# A minibinder for cytokinin riboside 5'-monophosphate phosphoribohydrolase

The target was cytokinin riboside 5'-monophosphate phosphoribohydrolase.

Target sequence: MKRICVFCGSHSGSQAAYSRGAASLGRALSRRNLELVYGGASIGLMGIVADAVIGAGGSAIGIIPQSLVDKEIAHPGLSELRVVGSMHERKANMAKLSDAFIALPGGIGTLEELFEILTFAQLGFHRKPCGLLNIEGYYDRLIDFLDHAVRESFVGEAQVRSLQVDQQADHLLDRFEALLADAGG

Starting binder: SDENDERVEAFKEFFEALMRFALEYLMLEDGELTEEEIEEILEEDLEDFEEYARFMFEMEDEENQ

This is the structural model for those sequences.
Amino acid sequence: MKRICVFCGSHSGSQAAYSRGAASLGRALSRRNLELVYGGASIGLMGIVADAVIGAGGSAIGIIPQSLVDKEIAHPGLSELRVVGSMHERKANMAKLSDAFIALPGGIGTLEELFEILTFAQLGFHRKPCGLLNIEGYYDRLIDFLDHAVRESFVGEAQVRSLQVDQQADHLLDRFEALLADAGG
Amino acid sequence: SDENDERVEAFKEFFEALMRFALEYLMLEDGELTEEEIEEILEEDLEDFEEYARFMFEMEDEENQ
């Protein structure tokens, strides 16, 4: 496990705890010598996780569409910034570079990114670990939804059970390491 | 290819069902989104998802040459 993709948005949300949790994740990645792969922006939780990585001496790779460089204020301090032609190139390159995925609190765009990764795992394209950093219970309703979707037979139980949920970044990363060790990876 | 077209449709079908069900479960009852807004979000998301899936399958094919 070398690179972690983090999904999060251009907003910091309603609670300071979201920003603190994002910073805690960035520091945890750097302590473990894990590279951050993310959307490349300097605003919102994206900027906070990237600043925490860089401030702790870690490495961050940002991937941003040309059309969003100004709107999202591409982060000037990254180890690498990749400018791509489209959102689907952004997401595909983020997924390809990364060994695992973590969603921070976010809106519909974060949910879309998470569900793209889950869809591809469900249908056998990859077996990479996926997790939710459930700061202040932000994802409690999504977890309830996924359990409901399993009960209604829209989603496989094994795929939902494989989604790792924790409120602390270090615990979530420990679960990822355990999953990869069991898979022989 | 015809095989990738079929894969795209299968992946898109699963993604649409999951995303629609989530939007309805999480946002419609709270009044944050209307049914019309959900349909607009899904239409845009499915177009983007199709391009994403094609790109992912093409990258896989190039790696396997």
């Amino acid at each position: 496990m070398k690179r972690i993709c983090v999904f999060c948005g251009s907003h910091s949300g309603s609670q300071a705890a979201y920003s603190r949790g994002a910073a805690s994740l960035g520091r945890a990645l750097s302590r473990r010598n894990l590279e951050l792969v993310y959307g490349g922006a300097s605003i919102g939780l994206m900027g906070i996780v990237a600043d925490a990585v860089i401030g702790a001496g870690g490495s961050a790779i940002g991937i941003i569409p040309q059309s969003l460089v100004d709107k999202e204020i591409a982060h000037p301090g990254l180890s690498e910034l990749r400018v791509v032609g489209s959102m689907h190139e952004r997401k595909a390159n983020m997924a390809k570079l990364s060994d695992a995925f973590i969603a921070l609190p976010g809106g519909i765009g974060t949910l879309e990114e998470l569900f793209e990764i889950l869809t591809f795992a469900q249908l056998g394209f990859h077996r990479k670990p996926c997790g939710l950093l459930n700061i202040e219970g932000y994802y409690d309703r999504l977890i309830d939804f996924l359990d409901h979707a399993v009960r209604e037979s829209f989603v496989g139980e094994a795929q939902v059970r494989s989604l790792q949920v924790d409120q602390q970044a270090d615990h979530l990363l420990d679960r990822f390491e355990a999953l990869l060790a069991d898979a022989g990876g | 290819s015809d095989e990738n077209d079929e894969r795209v449709e299968a992946f898109k079908e699963f993604f649409e069902a999951l995303m629609r069900f989530a939007l309805e479960y999480l946002m419609l009852e709270d009044g944050e989104l209307t049914e019309e807004e959900i349909e607009e979000i899904l239409e845009e998301d499915l177009e983007d998802f199709e391009e994403y899936a094609r790109f992912m399958f093409e990258m896989e094919d190039e790696e396997n040459q």

Every structure and every effect on binding described here was computed, not measured in a laboratory.

## The F125 loop and the surface around F145

We began with R7->L + E60->R, after which the predicted affinity was lower. The binder's R7 had only grazed the target's F125, and leucine made no lasting contact, while R60 lay against F125 as glutamate had. Elsewhere, the binder's M19 and F21 lost some of their packing. The small local changes did not clearly explain the result.

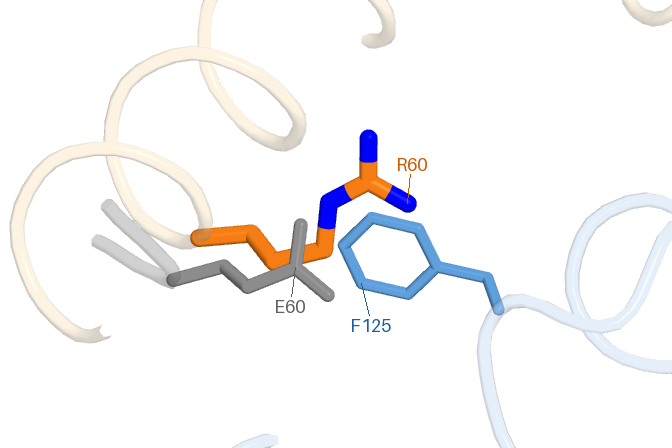
E60->R beside the target's F125, with the old side chain in gray, the new one in orange and target residues in blue. Dashes in these pictures mark polar contacts in a single prediction; the description keeps to bonds found in a majority of the models.

In the next candidate, Y25->L + E51->D reduced predicted binding. The binder's Y25 had hydrogen-bonded to the target's R141 and D144 and rested against F145 and H148; leucine reached only R141. The shorter D51 almost let go of the target's H88. Both mutations gave up reach, which probably left too little surface covered.

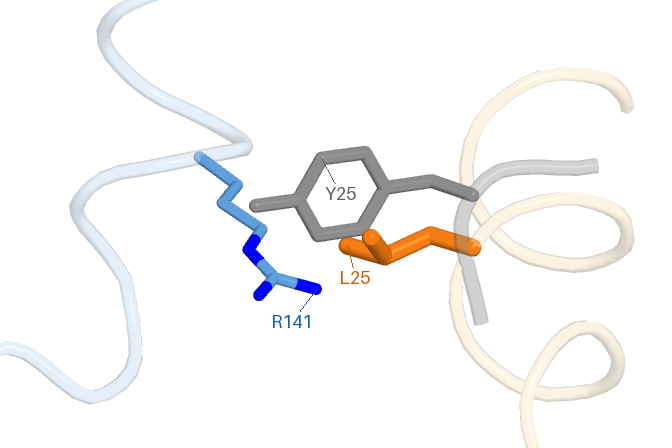
Y25->L near the target's R141, with the old binder laid onto the new pose.

L18->F + L26->F yielded a far looser binder in the model. F18 kept the target's F115 and F145 and added L146, but F26 lost R141, including a backbone hydrogen bond. The binder's F21 also slipped from the target's A149 and F154. The rings may have been too bulky for places that leucine already filled.

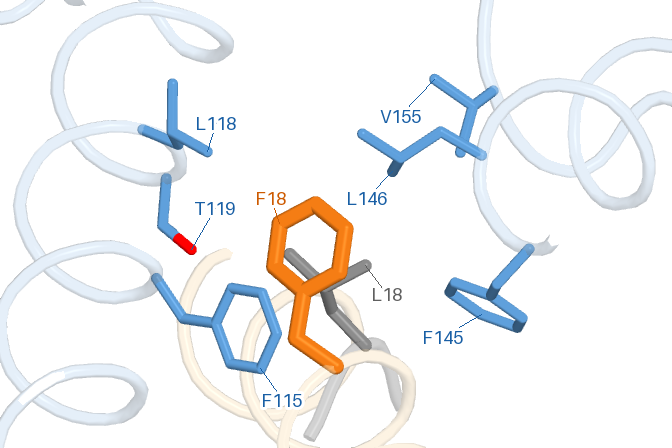
L18->F among the target's F115, L118, T119, F145, L146 and V155.

The A22->D + D30->Y + F49->H + E63->Q variant's predicted engagement faded sharply, and it could not be placed reliably on the target. In the baseline, our best design so far, A22 faced the target's F115 and F145, F49 met E116 and F120, and D30 and E63 formed salt bridges with R141 and K96. Burying a charge between aromatic rings was a plausible culprit, though any of the mutations could have contributed.

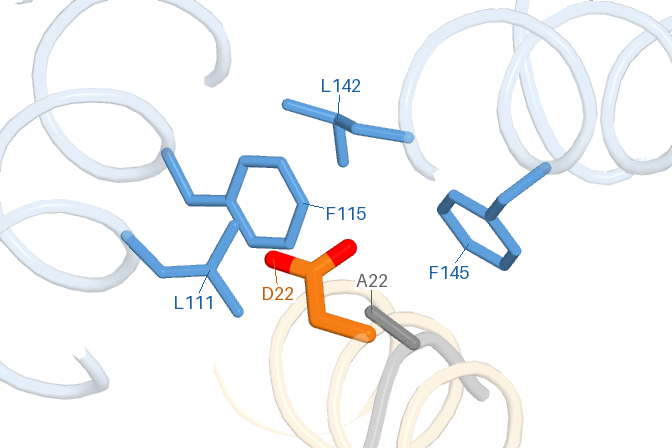
A22->D near the target's L111, F115, L142 and F145, with the variant laid onto the earlier design's pose.

## The rim and the charged partners R141 and K96

Predicted binding with F14->Y + Y25->W + D48->N + E60->N held about level, so the baseline stayed. Y14 kept the target's T119, Q122 and L123, and N60 kept F125. W25 lost the tyrosine's hydrogen bonds but still covered F145 and H148, suggesting that a ring mattered more there than those bonds. N48 gave up a salt bridge to the target's K91 but also escaped the like charges of E112 and E116, perhaps an even trade.

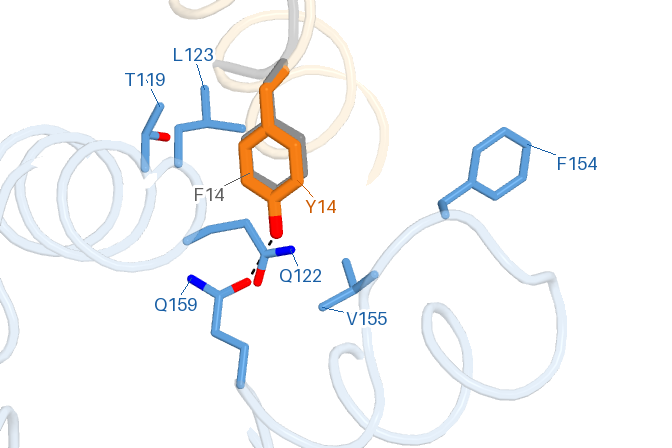
F14->Y beside the target's T119, Q122, L123, F154, V155 and Q159.

After D30->W + E63->Q, the computed affinity was much lower. W30 still touched the target's R141 and Q63 hydrogen-bonded to K96, but both salt bridges were gone. Contact alone apparently could not replace charge pairing, although we could not tell which loss mattered more.

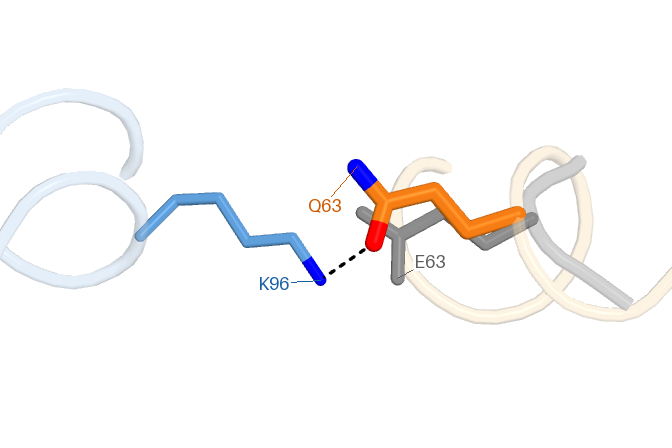
E63->Q next to the target's K96.

## The face from F115 to F125

F11->M + F57->M + E60->S + E63->R greatly reduced modelled binding. M11 kept the phenylalanine's neighbors on the target, T119, F120, L123 and F125, but M57 lost F120 and S60 lost F125. R63 put a positive charge where glutamate had paired with the target's K96, and made no stable contact. Thinner hydrophobic packing and the broken salt bridge were both likely costs.

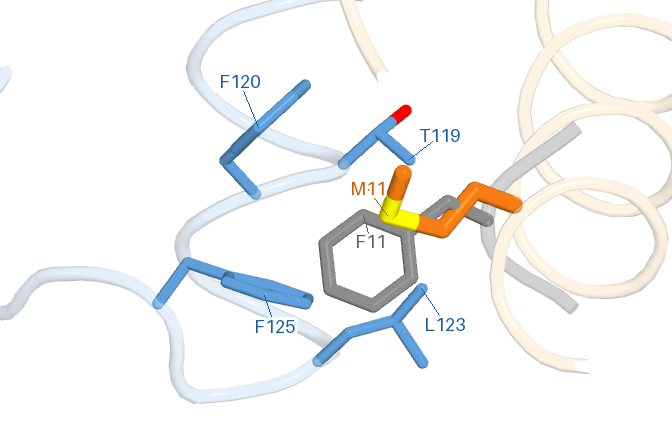
F11->M against the target's T119, F120, L123 and F125.

F15->W + Y25->E + D45->N + E60->I also yielded a far looser predicted binder, with no dependable bound arrangement. In the baseline, F15 met the target's F115 and E116, D45 sat by E112, and E60 touched F125. Tryptophan may have crowded its site, and E25 would have traded a ring for a negative charge near the target's D144, but these remained guesses.

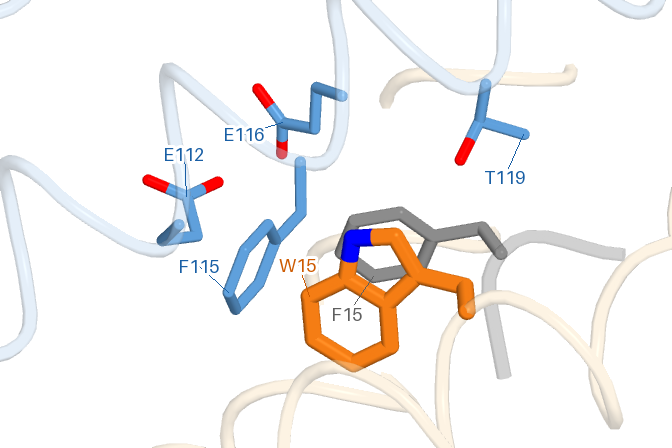
F15->W near the target's E112, F115, E116 and T119.

The F15->Y + E51->Q variant's engagement likely intensified, according to the model, and it became the baseline. Y15 retained the target's F115 and E116 and added T119, while Q51 stayed against H88. Tyrosine offers a ring with a polar tip, which plausibly suited this partly polar site, and glutamine trimmed the charge of a very acidic binder. Neither mutation was tried alone.

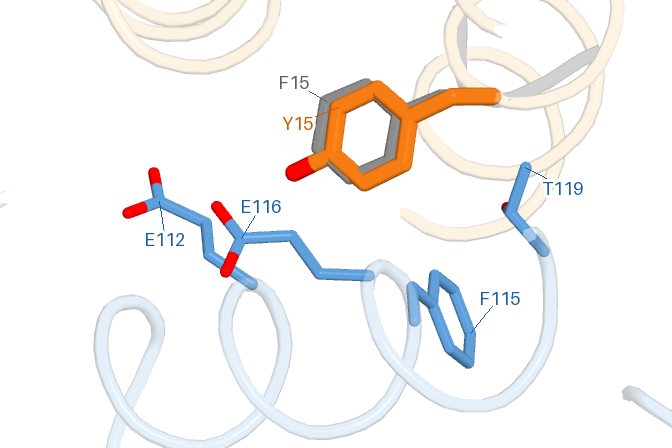
F15->Y near the target's E112, F115, E116 and T119.

Predicted binding with F11->M + A22->L worsened greatly. M11 kept the target's F120, L123 and F125, and L22 added L111 to F115 and F145. However, the binder's M19, I41 and M56 lost touch with the target's L111, I108 and F125, respectively. The larger residue at 22 may have propped the surfaces apart, or flexible methionine may have fitted less snugly than a ring.

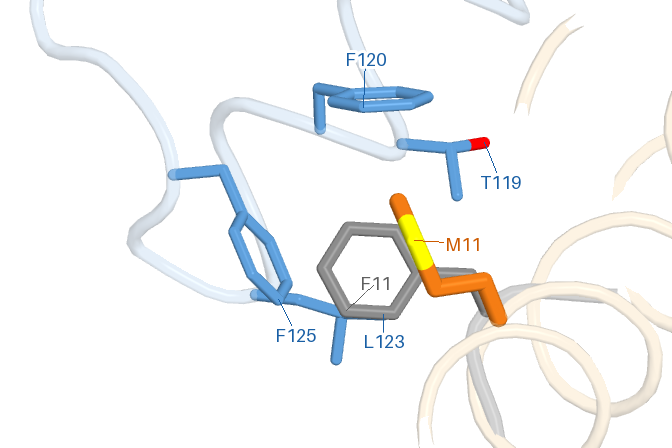
F11->M beside the target's T119, F120, L123 and F125.

## The acidic patch and its hydrophobic surroundings

After F14->Y + A22->G + D45->S + Y52->L, the predicted affinity was higher, and we carried all four mutations forward. The binder's D45 had sat near the target's negatively charged E112 and E116, whereas S45 hydrogen-bonded to E112. L52 kept the tyrosine's partners on the target and added H88, Y14 preserved its contacts, and G22 only brushed F115 and F145. The binder's D48 lost both its salt bridge to K91 and its closeness to E116. Relief of repulsion was an attractive explanation, though the credit belonged to the group.

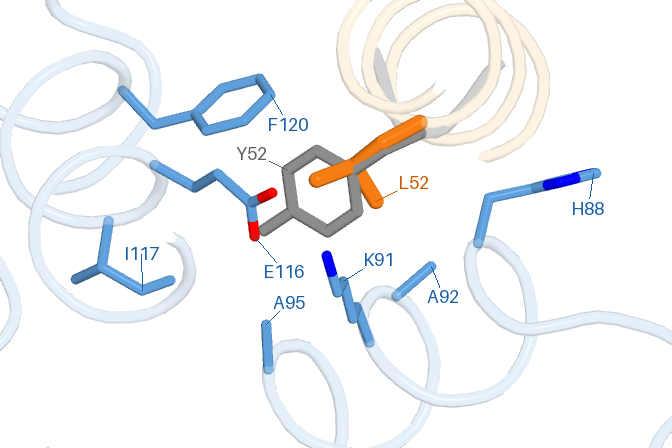
Y52->L among the target's H88, K91, A92, A95, E116, I117 and F120.

In this binder, F11->Q + I41->D severely reduced predicted binding and left its placement uncertain. F11 had nestled against the target's F120, L123 and F125, and I41 against I108. Polar replacements would shed water at these oily sites with little in return, a likely reason for the loss.

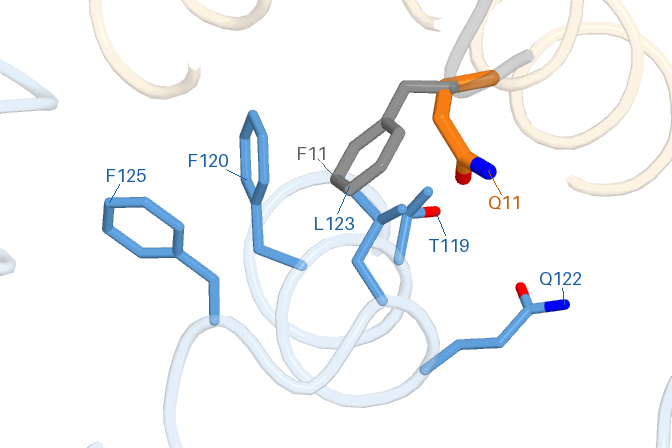
F11->Q near the target's T119, F120, Q122, L123 and F125.

F21->A + M27->F yielded a tighter binder in the model and became the new baseline. A21 kept only the target's F145, giving up H148, A149 and F154, and the binder's Y25 lost its hydrogen bond to D144. F27 met the target's I108, as methionine had. The contacts did not explain the gain, though a rigid ring may have covered I108 better.

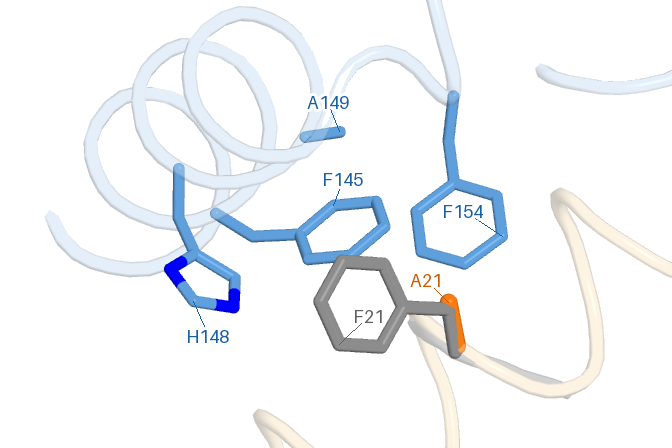
F21->A beside the target's F145, H148, A149 and F154.

## Around F120 and H88

The F11->L + F57->V variant's computed engagement faded steeply, with no trustworthy position on the target. Both binder phenylalanines had pressed against the target's F120 and F125. Smaller aliphatic side chains probably left that shared patch underfilled, and valine is also less comfortable in a helix.

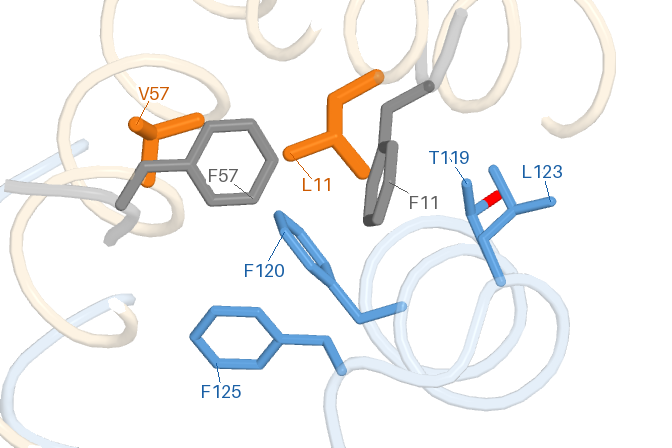
F11->L + F57->V near the target's T119, F120, L123 and F125, with the variant laid onto the earlier design's pose.

Predicted binding with F11->L + Q51->P worsened. Both new residues kept their predecessors' partners, but the binder's Y14, F49 and F57 lost the target's L123, T119 and F120, respectively. Proline may have distorted the binder's second helix, or the smaller leucine may have loosened the surrounding cluster.

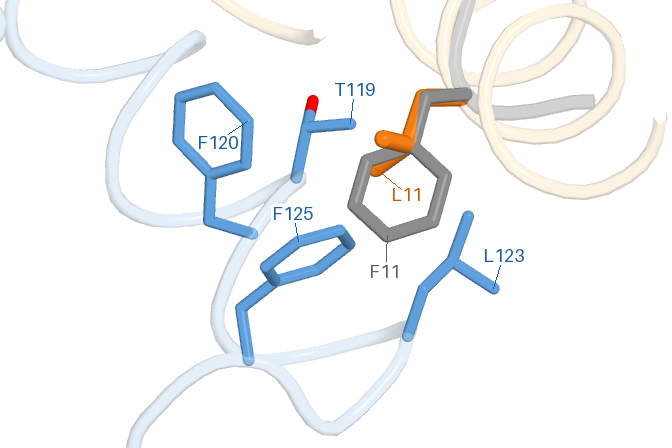
F11->L against the target's T119, F120, L123 and F125.

After F11->D + L52->K, the predicted affinity was far lower. D11 retained only the target's L123. K52 gained a salt bridge to E116 but lost A92, and the binder's F57 and E60 left the target's F120 and F125. The new ion pair apparently could not repay the cost of placing charges on a hydrophobic patch.

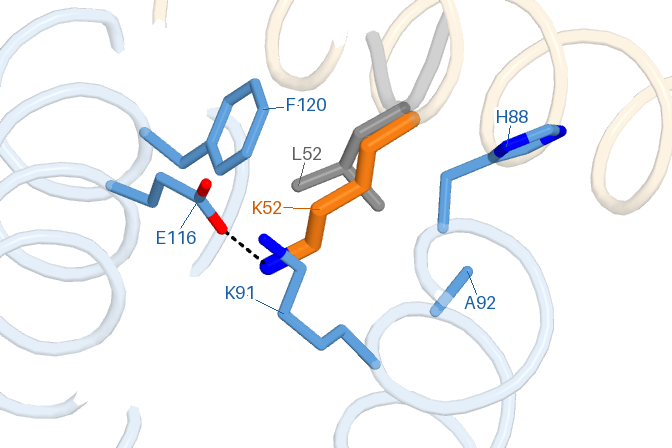
L52->K among the target's H88, K91, A92, E116 and F120.

## What the target wanted

The best design carried F15->Y + E51->Q, then F14->Y + A22->G + D45->S + Y52->L, and then F21->A + M27->F. It was predicted to bind far better than the start, through a confidently modelled interface.

Final binder: SDENDERVEAFKEYYEALMRAGLEYLFLEDGELTEEEIEEILEESLEDFEQLARFMFEMEDEENQ

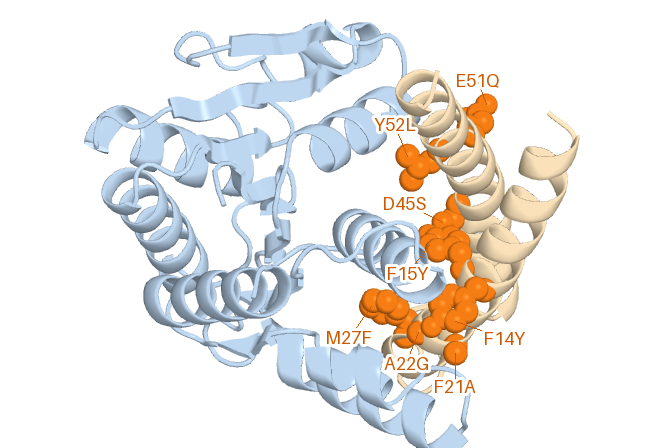
The whole final complex, with the target in pale blue, the binder in pale orange and side chains that differ from the start as orange spheres.

The predictions favored a hydrophobic center, with the binder's F11, F49, L52, M56 and F57 around the target's F120. Every candidate that replaced F11 fared worse, although each carried other mutations too. Along the binder's first helix, they favored tyrosines at 14 and 15, leucines at 18 and 26, small residues at 21 and 22, and a ring at 25. The binder's F27 and I41 covered the target's I108.

At the polar sites, the predictions favored acids at binder positions 30 and 63, opposite the target's R141 and K96, and neutral polar residues at 45 and 51, by E112 and H88. They argued against charge on the hydrophobic patches, extra bulk at 18, 22 or 26, and probably proline within the second helix. Because mutations always came in groups, each of these preferences remained an inference.